The target is an FeS cluster biogenesis domain-containing protein from Listeriaceae: MNLTFTPAAIRRIELLRGYLPGRLHLDYSTEGCVCENSGIFRLRLVTEPTSEDIEFTSNLGPILIKKWTAVFLEEALTIDFNPKTTALILKSTGQYYNQNLLFADTAGNFIYPNIT

The starting binder is a nanobody of 125 residues: EVQLVESGGGLVQPGGSLRLSCAASRFTIRDYDLYWVRQAPGKGLEWVSEISAYSDTTKYPDSVKGRFTISRDNAKNTLYLQMNSLRPEDTAVYYCAAVRVSATDTGYKLVPDYRGQGTLVTVSS

The two are predicted to dock like this:
Amino acid sequence: MNLTFTPAAIRRIELLRGYLPGRLHLDYSTEGCVCENSGIFRLRLVTEPTSEDIEFTSNLGPILIKKWTAVFLEEALTIDFNPKTTALILKSTGQYYNQNLLFADTAGNFIYPNIT
Amino acid sequence: EVQLVESGGGLVQPGGSLRLSCAASRFTIRDYDLYWVRQAPGKGLEWVSEISAYSDTTKYPDSVKGRFTISRDNAKNTLYLQMNSLRPEDTAVYYCAAVRVSATDTGYKLVPDYRGQGTLVTVSS
């Protein structure tokens, strides 16, 4: 399994993250959720990996994911940035996994750009 | 060719029970962490249970704990999910999955993982 961040996606992630500490985790945040956003991938900063996490390869170094989640992903993934919508995108050659990939801090709060 | 095949889904009334099976071919489940994962209509994937390789340690999220029981039969090369006290929110396609992690120079890497095609469980009055 390999994840490639496009240059535009890297710039966006660095802008959002700033100096926030942590490891990048490709998170599938749906545990018991019945809300409209259940079943959505996001990027998240985490302090420490858990025993359920494994690492996979990226051009930003090792990325964390839960073992069970990795079973349902294709082997080659891309995180891109759409400047028109200002959204990160998680995709493969054959499909889009999330066209509005949000980024969360270690507390689970979504990180948004600083604008008025 | 390696396969996992789920079976045992169907229509059941609330409060009822079902037992799902996941038969493996061309690999031995003994060496794998095994999972049940479900997807409700229009929703994402939800982890439902895990049984660890070798030790048979089981884990469940609070949403199913006490109602669902994962087990394996290594002699039959089959994984099971016993579902009791079923509720409408348990309606989903249920998948089984097998994961084995191999060591690398810097940590762990996925060995080829396997998943089934799913079996539909409908809980409705």

The site comprises the target's helical residues K67, W68, A70, V71 and F72, strand residues R23, Y28, I54, E55 and P62, and loop residues M1, T30, S38, G39 and S51. Numbering is sequential along each chain rather than by an antibody scheme. All structures here are computed, so every effect on binding is a prediction, not a measurement. Each variant alters the running best, initially the starting nanobody.

## Variant 1

E50K in CDR2 accompanies V101R and D113M in CDR3. The starting nanobody has no reliable placement on the target, so the original contacts are unknown. If these changes are made, the binder is predicted to bind worse. Its placement stays uncertain, leaving no contacts to explain why this more positive combination loses.

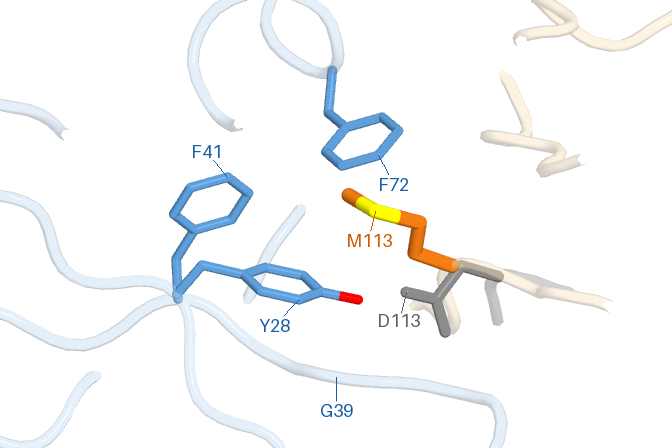
D113M near target Y28, G39, F41 and F72, with the old binder overlaid on the new pose (old side chain gray, new orange, target blue). Here and below, any dashes link polar atoms that lie close in one sampled model; a bond that most other predictions lack is treated as absent in the text.

## Variant 2

D33A and Y35W in CDR1 join K59P in CDR2, again without known contacts. This set, compared with the running best, is predicted to reduce affinity. No dependable pose emerges, so the cause is unresolved.

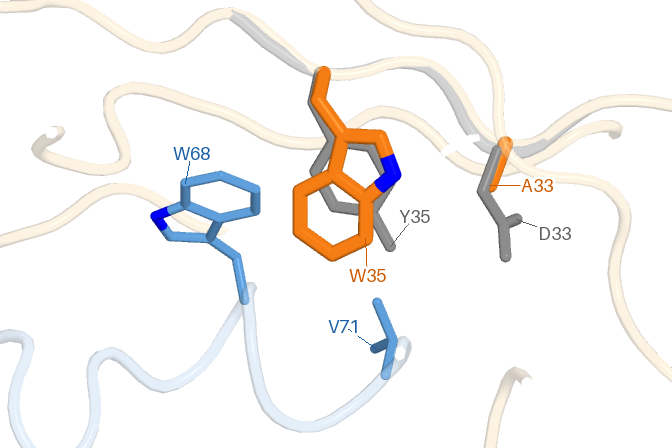
Y35W and D33A, overlaid near target W68 and V71.

## Variant 3

D33Y, Y108E and D113A also replace residues whose partners are unknown. As for this trio, the binder ends up binding better in the model, and all three changes carry forward.

A defined pose appears: binder Y33 rests against target K67, binder A113 meets target V71, and binder E108 grazes target T57. Tyrosine plausibly suits lysine's hydrocarbon stem, and alanine should suit a valine neighbour better than aspartate does, although neither change is tested alone.

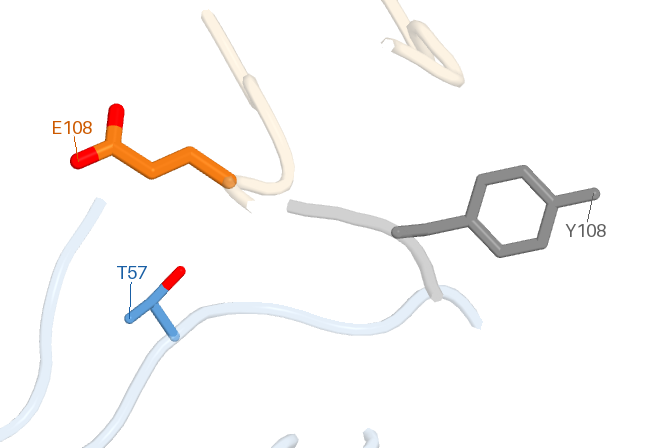
Y108E near target T57, with the old binder overlaid on the new pose.

## Variant 4

The changes are Y35F, E50L, E108I and Y114H. Binder Y35 lies against target K67 and W68, while binder E50 has no stable partner. Binder E108 and Y114 brush target T57 and V71, respectively. Against the running best, the set likely loses heavily on predicted binding. The pose becomes unreliable. Stripping several polar groups may be costly, but no single culprit is identifiable.

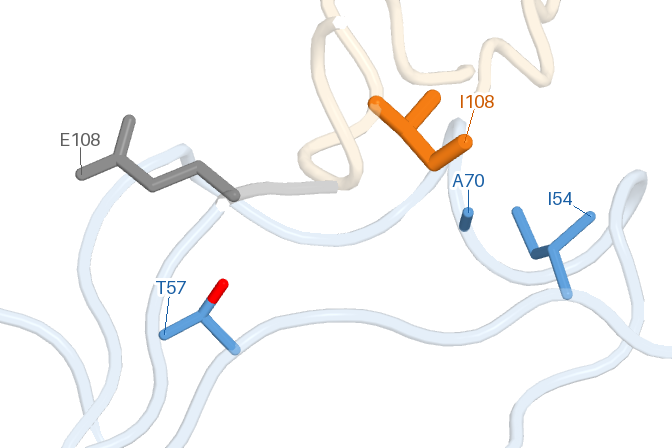
E108I, overlaid on the earlier pose near target I54, T57 and A70.

## Variant 5

R30Y and A103P alter positions without lasting contacts, while E108L and K109R replace residues that skim target T57 and E55, respectively. Relative to the running best, this set seems to leave modelled complex formation about unaffected, and it is not kept.

Binder L108 forms a backbone-to-backbone hydrogen bond with target E55, binder R109 hydrogen-bonds to target T57, and binder L110 meets target I54. Binder V101 leaves target K67, perhaps offsetting these gains.

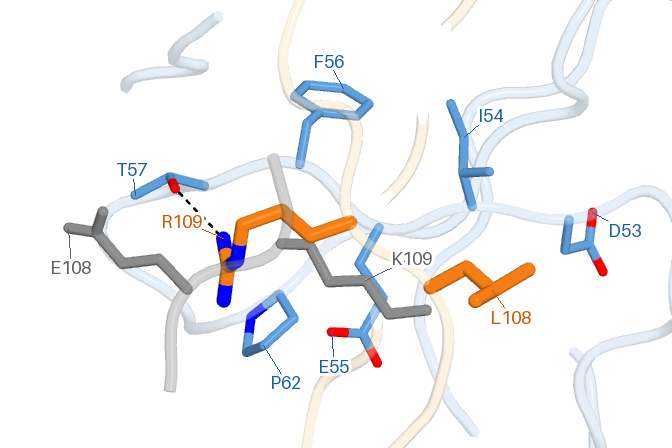
E108L and K109R, overlaid near target I54, E55, T57 and P62.

## Variant 6

K59S comes with V99K, V101I and V111Y. Binder K59 grazes target S51; among the binder's valines, V99 contacts target K67, V111 target I54, and V101 both. If these changes are made, the binder is expected to bind far worse. It loses its defined placement. A lysine beside target K67 could be repelled, and the larger side chains could crowd target I54.

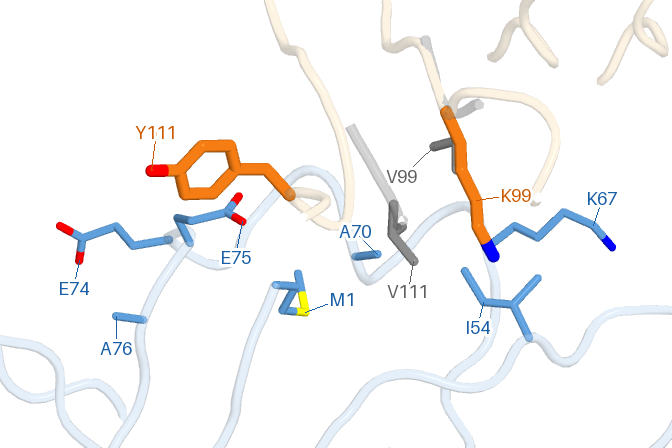
V99K and V111Y, overlaid on the earlier pose near target M1, I54, K67 and A70.

## Variant 7

E50K and S55T change two CDR2 residues with no persistent target contact. The pair, compared with the running best, is predicted to reduce affinity sharply, and the pose becomes uncertain. Direct contacts do not explain this. Charge reversal is the more drastic change and might disturb the electrostatics around target K67.

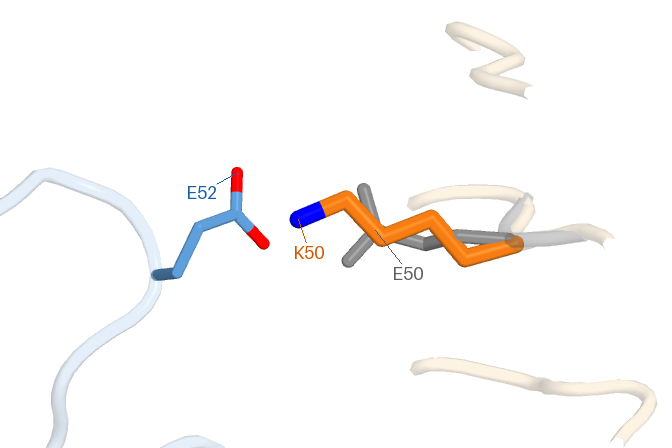
E50K, overlaid on the earlier pose near target E52.

## Variant 8

Y33E, E50R, A97F and K109E come together. Binder Y33 and A97 lean on target K67 and V71, respectively, binder K109 brushes target E55, and binder E50 lacks a steady partner. As for this set, the binder ends up with far weaker predicted binding and no trustworthy pose. Phenylalanine may overfill alanine's space, while the glutamates remove a packing ring and put negative charge near target E55.

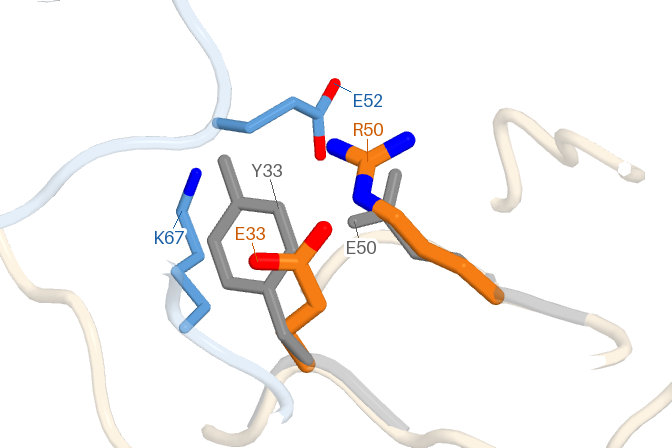
E50R and Y33E, overlaid on the earlier pose near target E52 and K67.

## Variant 9

I29L in CDR1 joins S102A, P112A and Y114H in CDR3. Of the old residues, only Y114 reaches the target, lightly touching its V71. Against the running best, the set likely wins on predicted binding by a large margin, and all four changes carry forward.

Binder H114 keeps that light touch, and the other new residues make no lasting contact. The differences lie elsewhere: binder T106 gains a hydrogen bond to target E55 and binder L110 settles onto target I54, while binder V101 releases target K67. This suggests that CDR3 readjusts, possibly helped by losing proline's backbone constraint, but the credit belongs to the group.

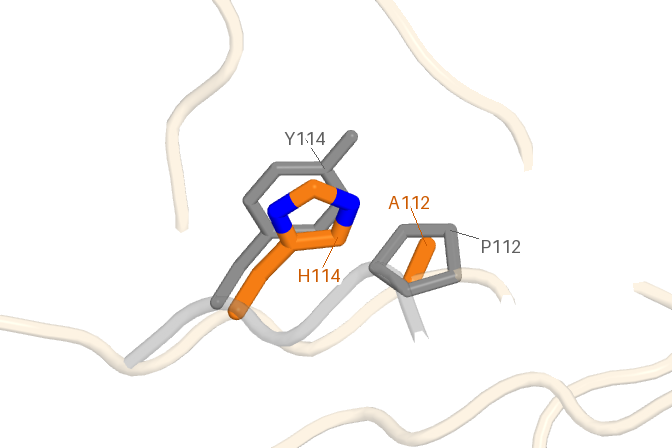
Y114H and P112A, with no target residue near enough to draw.

## Variant 10

The changes are Y33E, V99Y, K109H and L110V. Binder Y33 and V99 contact target K67, and binder K109 lies along target E55. Binder L110 rests on target M1 and I54, its backbone hydrogen-bonded to that of target E55. Relative to the running best, the set seems to strongly disfavor modelled complex formation. No reliable pose remains, perhaps because packing suffers at both helix and strand: tyrosine may be too bulky at binder position 99, and valine too short at 110.

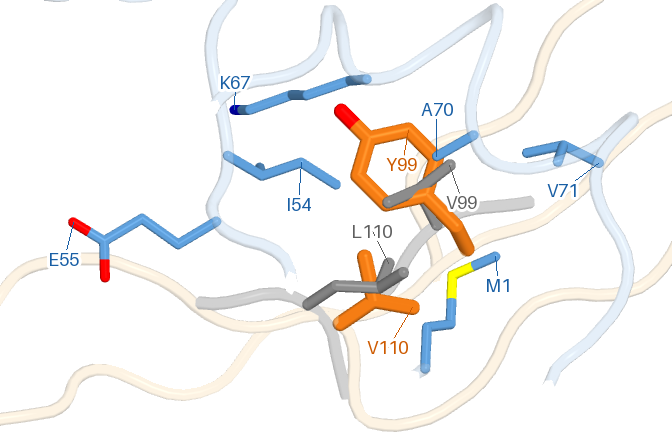
L110V and V99Y near target M1, I54, E55 and K67.

## Variant 11

T104V and K109R both concern target E55, which binder T104 grazes and binder K109 lies against. If both changes are made, the binder is predicted to bind better, and the pair carries forward.

Binder V104 still only brushes target E55, whereas binder R109 keeps the packing and adds a salt bridge. Arginine's broad charged group plausibly explains the gain, though it is not isolated. Context seems to matter, since in variant 5 the same arginine engages target T57 without a net gain.

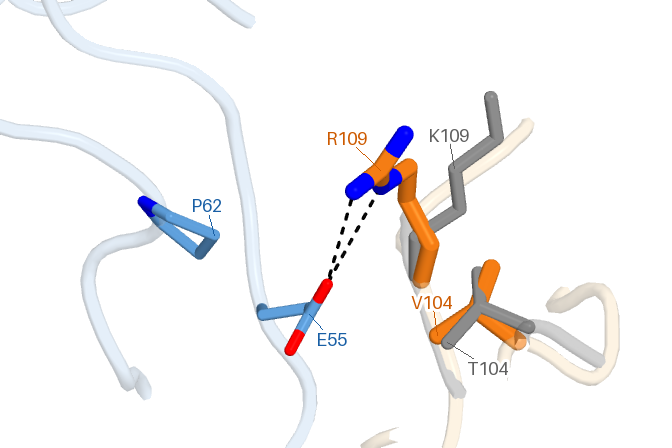
K109R and T104V near target E55 and P62.

## Variant 12

A97Y replaces the alanine against target V71, and L110Q replaces the leucine that contacts target M1, I54 and the E55 backbone. The pair, compared with the running best, is predicted to reduce affinity greatly. The binder can no longer be placed reliably. Tyrosine may crowd the helix, echoing A97F, while glutamine brings a polar amide to a hydrophobic patch.

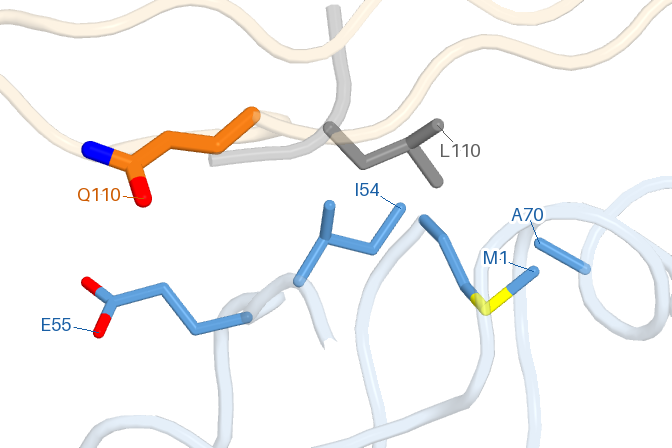
L110Q, overlaid on the earlier pose near target M1, I54, E55 and A70.

## Variant 13

K59R and H114I replace residues skimming target S51 and V71, respectively; V99Q alters a contact with target K67, and R109K replaces the arginine bridging to target E55. As for this set, the binder ends up binding far worse in the model, without a dependable pose. Lost nonpolar packing and a disrupted salt bridge are both plausible causes, but they cannot be separated.

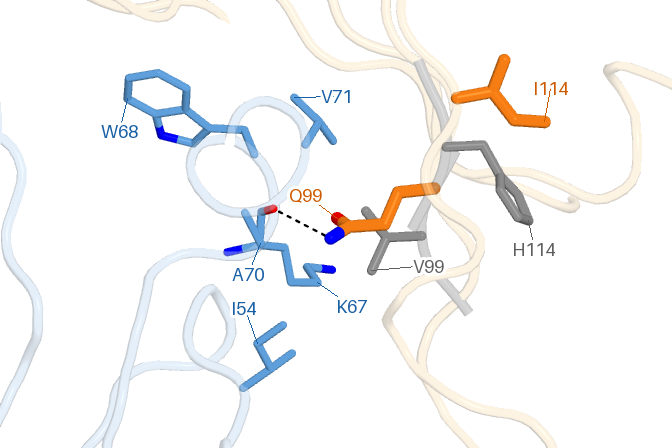
V99Q and H114I near target I54, K67, W68 and V71.

## Variant 14

Y35E removes a ring lying against target K67 and W68, and K59N replaces a lysine grazing target S51. Against the running best, the pair likely ties on predicted binding and is not kept.

Binder E35 retains the contact with target W68, binder N59 has no lasting partner, and binder E50 gains a salt bridge to target K67. That bridge may compensate for the lost packing.

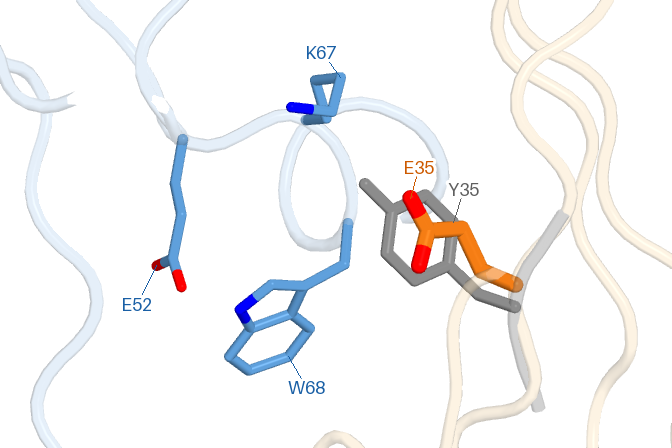
Y35E near target E52, K67 and W68.

## Variant 15

Y33Q replaces the ring on target K67, and T106K replaces the threonine hydrogen-bonded to target E55. Relative to the running best, the pair seems to disfavor modelled complex formation.

Binder Q33 makes no stable contact, binder K106 only skims target E55, and binder R109 loses its salt bridge. A new bridge from binder E108 to target K67 apparently fails to repay these losses. Adding a positive charge near an acid does not guarantee that they pair.

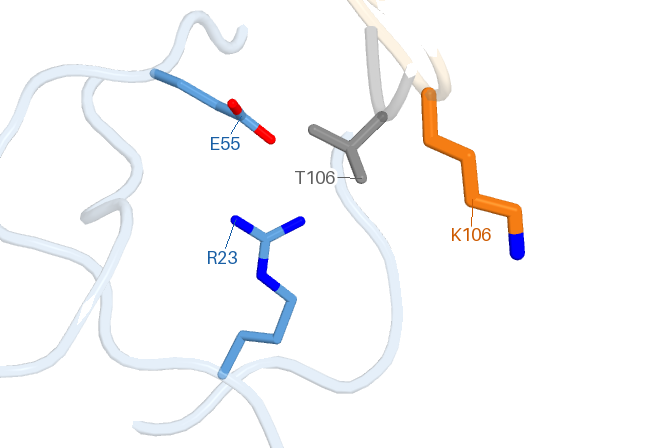
T106K near target R23 and E55.

## The resulting design

The overall best is variant 11: EVQLVESGGGLVQPGGSLRLSCAASRFTLRDYYLYWVRQAPGKGLEWVSEISAYSDTTKYPDSVKGRFTISRDNAKNTLYLQMNSLRPEDTAVYYCAAVRVAAVDTGERLVAAHRGQGTLVTVSS

It carries I29L, D33Y, S102A, T104V, Y108E, K109R, P112A, D113A and Y114H. Its predicted binding is far better than that of the start, with moderate confidence in the modelled interface.

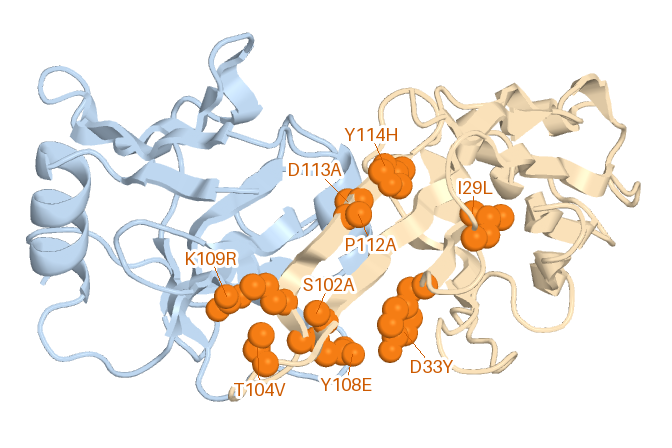
The whole complex, with the target pale blue, the binder pale orange and side chains differing from the start as orange spheres.

## What the target favors

At the target helix, the predictions favor closely fitted, mostly nonpolar packing. Binder Y33 and V99 meet target K67, and the small binder residues A97 and A113 meet target V71. The binder's framework residues V37, L45, W47 and Y95 cover target W68 and F72, with binder L45 also engaging target Y28, and binder R115 target V71 and F72. These framework positions are never varied, so their preferences are untested. Binder position 35 accepts tyrosine or, alongside K59N, glutamate.

At the target strand, the predictions favor hydrophobic binder residues V101 and L110 against target I54, and polar partners for target E55: a hydrogen bond from binder T106, a salt bridge from binder R109, and backbone pairing through binder E108 and L110. Residues outside the interface may help position this loop.

The predictions argue against aromatic bulk at binder position 97, polar or large replacements at 99, glutamate or glutamine at 33, a shorter or polar residue at 110, and loss of the acid at 50. Each caution comes from combined changes and so remains an inference.